# Side-chain edits in a minibinder against ribonuclease VapC

The target was the archaeal ribonuclease VapC.

Target sequence: MLLDTSAIIEVLRHPKTSNEFRLIQKHVGAEELYVLIVQLAELSDWCIANNAPVRERVERVRNIANIIPLDEDICLEGSRIKNERRRKGFGNFGLLDGLLLAAARSVGERVLTFDRDFAEEEDCILVPFSPVRPLKEMRGFVKGVSSNGIRDEDEGEER

Starting binder sequence: SLERIVRRIFRRLSDRERLRRLRERLEREGLREGPLGRAAARLFDAAERGELDAEIERLRAEHDTEEERKEFFGALFFHILA

This is the structural model for those sequences.
Amino acid sequence: MLLDTSAIIEVLRHPKTSNEFRLIQKHVGAEELYVLIVQLAELSDWCIANNAPVRERVERVRNIANIIPLDEDICLEGSRIKNERRRKGFGNFGLLDGLLLAAARSVGERVLTFDRDFAEEEDCILVPFSPVRPLKEMRGFVKGVSSNGIRDEDEGEER
Amino acid sequence: SLERIVRRIFRRLSDRERLRRLRERLEREGLREGPLGRAAARLFDAAERGELDAEIERLRAEHDTEEERKEFFGALFFHILA
Repeated sequence: MLLDTSAIIEVLRHPKTSNEFRLIQKHVGAEELYVLIVQLAELSDWCIANNAPVRERVERVRNIANIIPLDEDICLEGSRIKNERRRKGFGNFGLLDGLLLAAARSVGERVLTFDRDFAEEEDCILVPFSPVRPLKEMRGFVKGVSSNGIRDEDEGEER
Repeated sequence: SLERIVRRIFRRLSDRERLRRLRERLEREGLREGPLGRAAARLFDAAERGELDAEIERLRAEHDTEEERKEFFGALFFHILA
């Protein structure tokens, strides 16, 4: 399965003893994990904004996932998917979401996501998990980033 | 795919410098306790002795079904590598 960017961040931010980490791990099971190379840019952006060590976090991703390179076929298919979804009324479906679906298809996989807007997407696995809303909204190009980011009012950061 | 998870564990623990960093992180994060922590310690010690393949097969044999193996190695993979 290919992890969407919010799933990557939730795996890295929770203590391994937390219920949140255990829930994610149980849905992954023994599946082969994939990440698209451009998601490392989103991870790096998140790390910079949160004073987290970029290289160390990227190493953790490389430990658990195969990095899919970006190529022309993924780019062109990704833009096609995005525009098709927008015509169907998915106005928040962005170019990066299209790229993730194209990359997942290229390796015969589905995208693991927490976004309920994708609940009926055949190419997605929806995990019934309520991540910190700012992290979900910081998933990249799709929605723009909420001005509230990761604020201390988010329960997952304190507890 | 159980075989792919086991293969990734093997490759990551076969690098001596990565093994050292993963062991240090497991200790620092207080993750040596419980069944997964003990299994991780067994794998780290076996890797240092050049016996990682044999120890992985022993851990596999400690479970009766493919579903139990997938659940265990999936959890162990995340415990060590995530």

All structures and effects on binding described here came from computation, not from experiment.

## I5H+R8Y+L81D

With I5H+R8Y+L81D, interaction with the target was predicted to be strongly disfavoured relative to the starting design, which remained the running best. Originally, binder I5 lay against target A30, and binder L81 rested on target N63 and hydrogen-bonded to it through its own backbone. Binder R8 formed a salt bridge with target E32, touched I64 and hydrogen-bonded to N66. The variant could not be placed reliably on the target. Losing the arginine and making two aliphatic contacts polar could each have contributed.

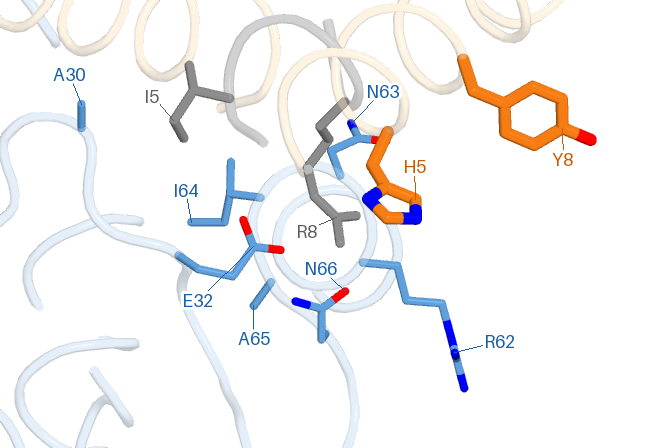
R8Y and I5H laid onto the earlier pose near target A30, E32, I64 and N66, with old side chains in gray, new ones in orange and target residues in blue. In every panel, a dashed line is a polar contact in that particular model; only those that persist from model to model count as bonds in the text.

## T65D

The predicted outcome of T65D was a gain in binding, and this design became the running best. Neither threonine nor aspartate at this binder loop position made a lasting contact with the target. Elsewhere, binder R12 stopped packing against target N63. The contacts did not explain the gain.

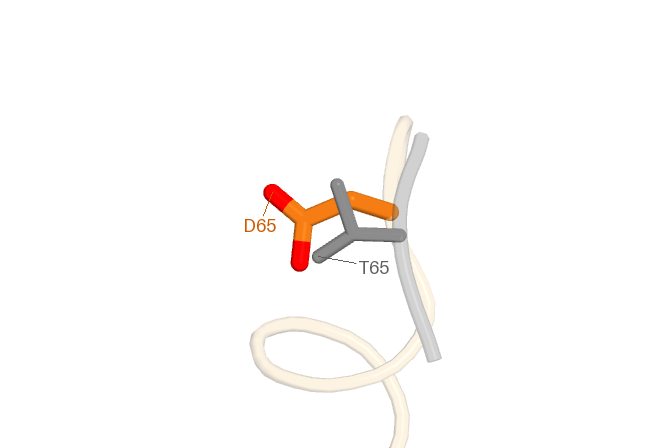
T65D in a binder loop, with no target residue near enough to be drawn.

## E29Q

E29Q led to a large loss of predicted affinity and was not kept. In the running best, E29 in binder helix 2 only grazed target K16, although in the starting design it had formed a salt bridge with target R60. The glutamine variant had no dependable pose. Since glutamine roughly preserves the shape of glutamate, the missing negative charge beside these basic residues was a likely cause.

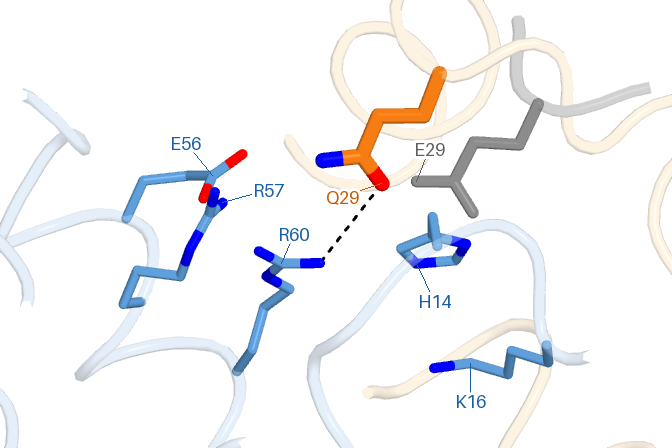
E29Q with target H14, K16, E56, R57 and R60.

## R25Y

The R25Y design was predicted to lose much of the affinity of the running best and was set aside. Binder R25, also in helix 2, lay against target R60, close to the positive charges of both that residue and target K16. Tyrosine removed this apparent repulsion, yet no reliable complex emerged. A rigid ring may have fitted poorly where a flexible arginine had lain.

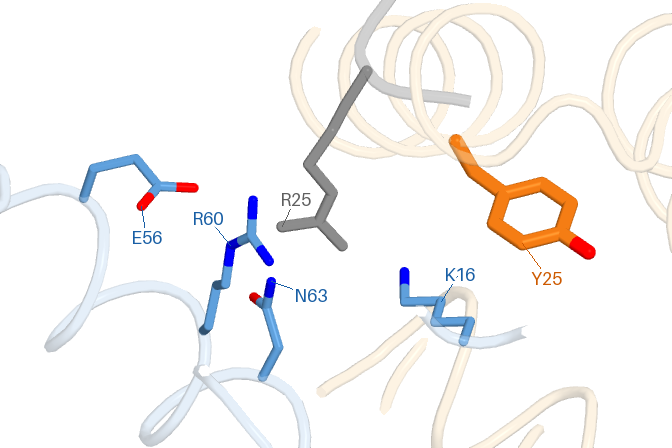
R25Y laid onto the earlier pose beside target K16, E56, R60 and N63.

## I80Y

Under I80Y, the modelled interaction was heavily disfavoured, so isoleucine stayed. I80, in binder helix 5, had made only glancing contact with target K16, and the tyrosine variant could not be positioned with confidence. So slight a contact did not account for the loss, though the larger ring might have disturbed the binder's own packing.

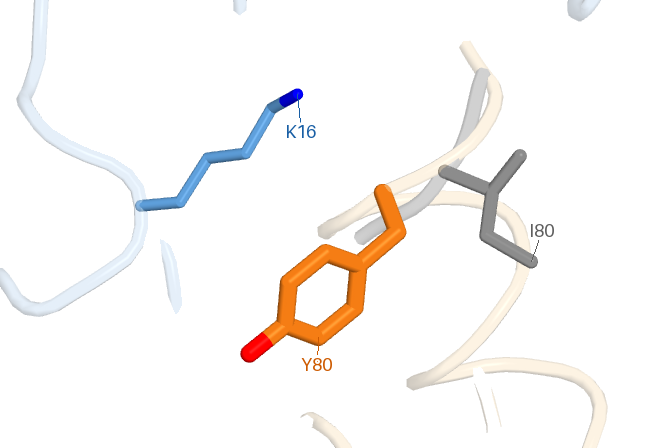
I80Y laid onto the earlier pose next to target K16.

## R4Y+E67A+F77M

The computed result of R4Y+E67A+F77M was stronger binding, and all three edits joined T65D in the running best. In binder helix 1, R4 had packed against target E32 and formed a salt bridge with it. Y4 instead lay against target E31 and E32 and hydrogen-bonded to the backbone of target L33 and I64, a role suited to a hydroxyl that can both donate and accept. In helix 5, binder M77 touched target I64 as F77 had, while binder position 67 had no persistent contact before or after.

Binder R8 and R12 also gained hydrogen bonds to target N63, whereas binder L31 and F78 lost their packing against target K16 and Q25, respectively. The tyrosine was a plausible contributor, but this design alone could not apportion the credit.

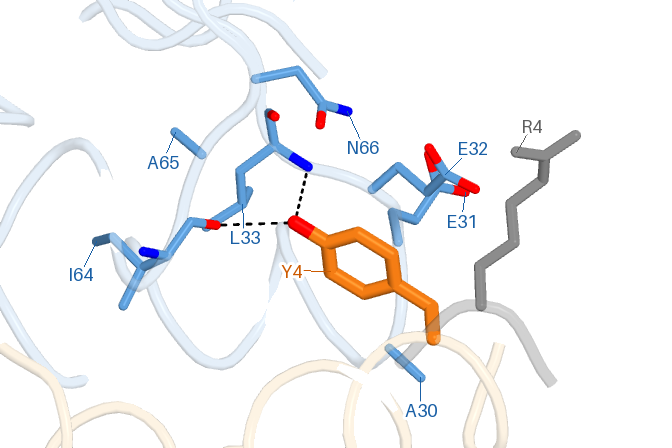
R4Y with target E31, E32, L33, I64 and their neighbours.

## I5V

I5V brought a gain in predicted affinity and was carried forward into the running best. Valine in binder helix 1 packed against target A30 just as isoleucine had, so the contacts offered no clear reason. A side chain shorter by one carbon may simply have sat more comfortably against this target loop.

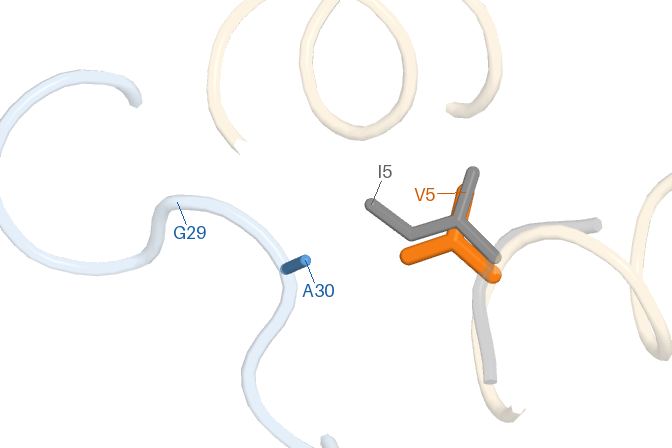
I5V beside target G29 and A30.

## Y4R+K70E+L81M

The Y4R+K70E+L81M design was expected to bind far more weakly than the running best and was dropped. Binder R4 still touched target E32 but lacked the tyrosine's hydrogen bonds and its contact with target E31. Binder R8 exchanged its bonds to the backbone of target R62 and A65 for a salt bridge with target E32. Binder E70 and M81 preserved the earlier contacts with target A30 and N63, respectively. Suspicion therefore fell on position 4, although the other edits were not cleared.

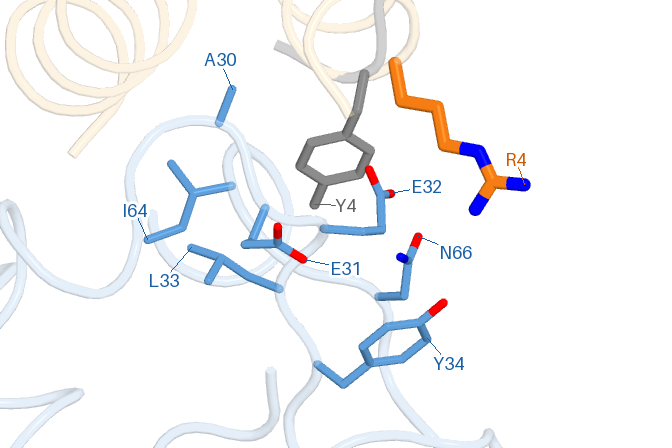
Y4R among target residues including E31, E32, L33 and I64.

## Y4E+R8M+R25H

With Y4E+R8M+R25H, association was computed to be strongly disfavoured, and the running best stood. Binder Y4 had bonded to the target backbone, binder R8 to target N66 and the backbone of R62 and A65, and binder R25 had leaned on target R60. No trustworthy pose was obtained for the variant. Methionine cannot reproduce arginine's hydrogen bonds, and glutamate would have faced the acidic target E31 and E32, so several penalties may have combined.

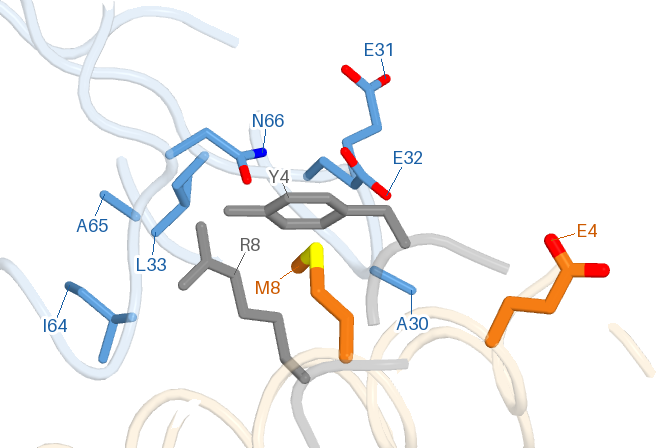
R8M and Y4E with target E31, E32, L33, I64, A65 and N66.

## L2P+R21I+A82I

The predicted outcome of L2P+R21I+A82I was a loss of binding, and none of the edits was retained. At the binder's C-terminus, I82 kept the alanine's backbone hydrogen bond to target R60 and its contact with I64, and also reached target V11, L12 and F21. However, R21I removed a salt bridge to target E59. Binder P2, like L2, only brushed target A30, but binder S1 lost its hydrogen bond to that residue and binder Y4 lost its packing against target E31 and E32. The added hydrophobic contact apparently did not compensate.

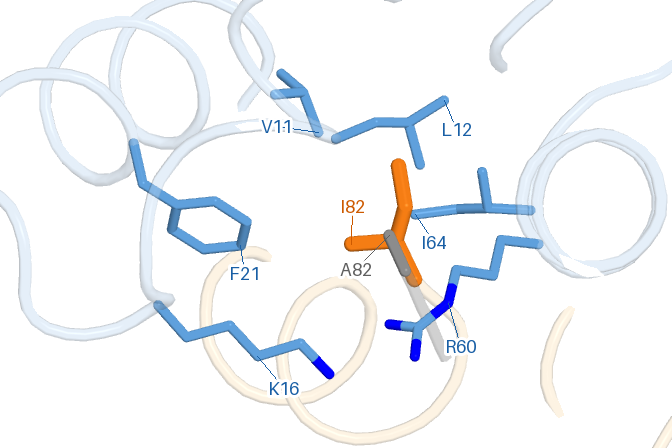
A82I with target V11, L12, K16, F21, R60 and I64.

## Y4R+R18N+L81F

Y4R+R18N+L81F produced a steep fall in predicted affinity, leaving the running best unchanged. Of the tyrosine's partners, binder R4 retained only target E32. Binder F81 still rested on target N63 but lacked the leucine's backbone hydrogen bond, and binder position 18 traded a marginal contact with target E59 for one with N63. Binder R12 also let go of target N63, and binder R8 of the target A65 backbone. The loss probably reflected this thinner hydrogen-bond network, with no single edit isolated.

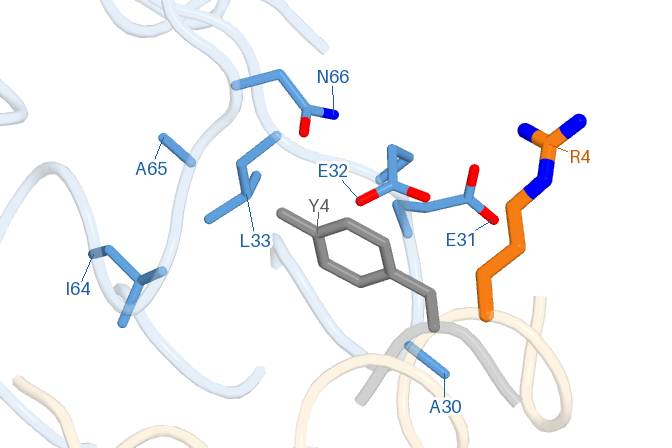
Y4R near target E32, L33, I64, A65 and N66.

## L2A+Y4W+R7Y

The L2A+Y4W+R7Y design lost a great deal of modelled affinity and was not adopted. Binder W4 packed against target E32 without the tyrosine's bonds to the target backbone. Binder A2 remained at the fringe of target A30, and binder position 7 had no stable contact in either form. Binder S1 and R8 lost their bonds to the backbone of target A30 and A65, respectively. An aromatic ring alone seemed insufficient at position 4, though the accompanying edits could have mattered.

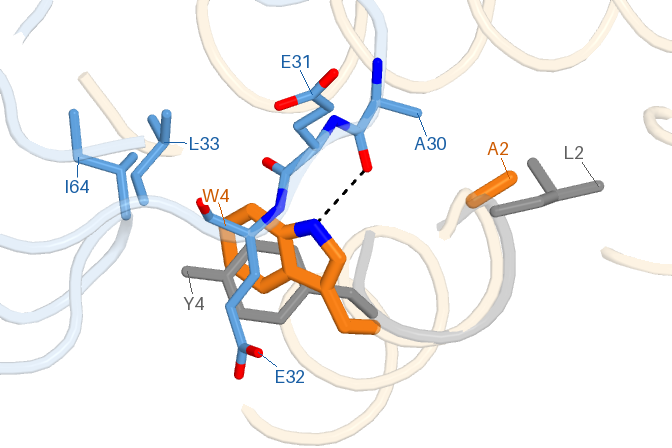
Y4W and L2A near target A30, E31, E32, L33 and I64, with the old binder laid onto the new pose.

## S1A

Under S1A, the predicted interaction was sharply disfavoured, and serine was retained. Binder S1 had formed a backbone-to-backbone hydrogen bond with target A30, which alanine scarcely reached. Binder K70 also lost contact with target A30, and binder R8 with target I64. Alanine has the same backbone groups, so the serine hydroxyl may have acted indirectly by positioning the N-terminus.

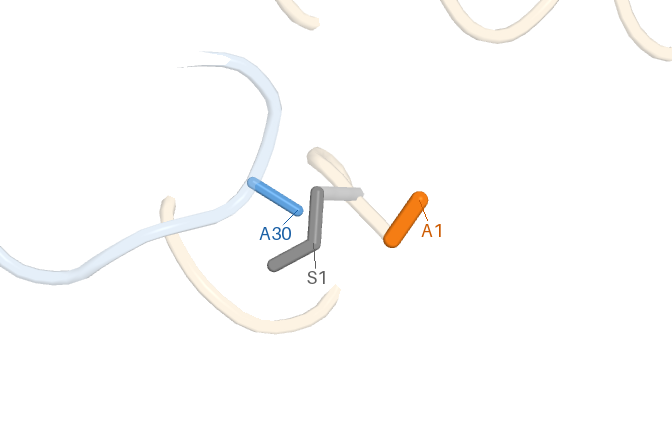
S1A beside target A30, with the old binder laid onto the new pose.

## L81P

The computed outcome of L81P was a large loss of binding, so the running best kept its leucine. Binder L81 had supplied both packing and a backbone hydrogen bond to target N63, whereas the proline variant gave no credible pose. Proline restricts the backbone and lacks an amide hydrogen, and it probably distorted the end of helix 5.

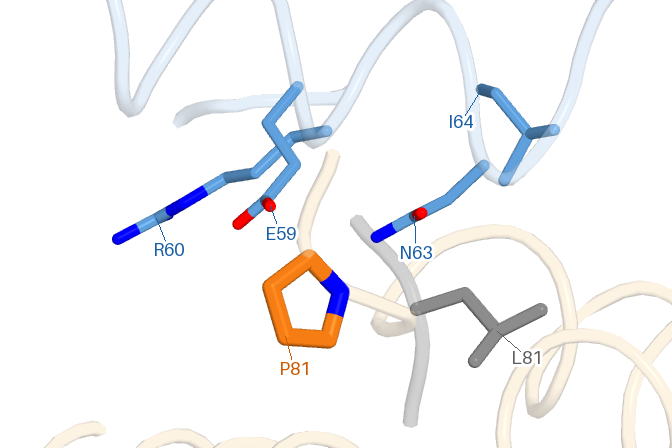
L81P laid onto the earlier pose near target E59, R60, N63 and I64.

## Y4R

Y4R alone led to a large drop in predicted affinity and was rejected. Binder R4 touched target E32, but the contacts with target E31, L33 and I64 were gone. Binder R8 lost its bonds to the backbone of target R62 and A65, and binder R25 its packing against target R60. This design isolated the advantage of tyrosine over arginine and suggested that Y4 also helped hold other contacts in place.

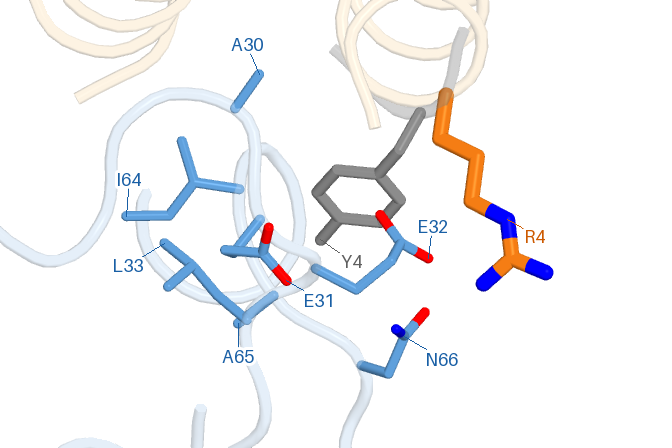
Y4R with target E31, E32, L33, I64 and A65.

## The design carrying R4Y+I5V+T65D+E67A+F77M

The best design overall combined R4Y+I5V+T65D+E67A+F77M. It was predicted to bind far better than the starting design, and its interface was modelled with confidence.

Final binder sequence: SLEYVVRRIFRRLSDRERLRRLRERLEREGLREGPLGRAAARLFDAAERGELDAEIERLRAEHDDEAERKEFFGALMFHILA

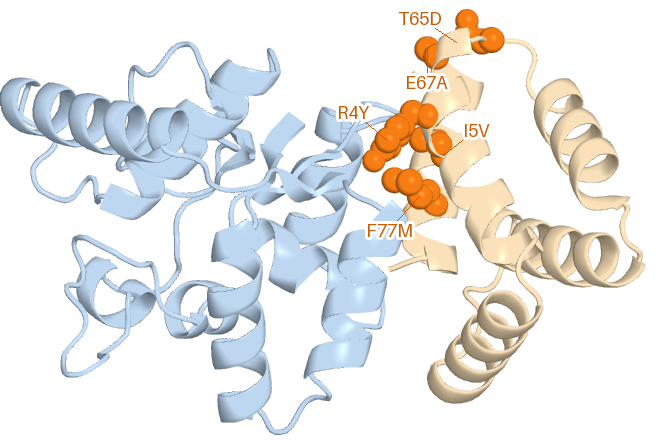
The whole final complex, with the target in pale blue, the binder in pale orange and the side chains that differ from the start as orange spheres.

## What the target asked of a binder

The predictions favoured hydrogen bonds from the binder's N-terminal region to the target backbone: S1 to target A30, Y4 to target L33 and I64, R8 to target R62 and A65, and R12 to target R62. Tyrosine was preferred to arginine at binder position 4 despite the acidic residues nearby, and valine to isoleucine at position 5.

Along helix 2, they favoured charged side chains, with binder R21 paired with target E59, and binder E29 and R25 beside target R60. Helix 5 supplied hydrophobic contact, with M77 on target I64, L81 on target N63, and the unedited F78 among target V11, F21, V28, L33 and I64. Aspartate was favoured at binder position 65 without any steady target contact.

The single edits to avoid, according to the predictions, were S1A, Y4R, R25Y, E29Q, I80Y and L81P. Replacing binder R8 or R21 also fared poorly, although only combinations were tried. Larger side chains and extra hydrophobic contact were no assurance of better predicted binding when the polar contacts were lost.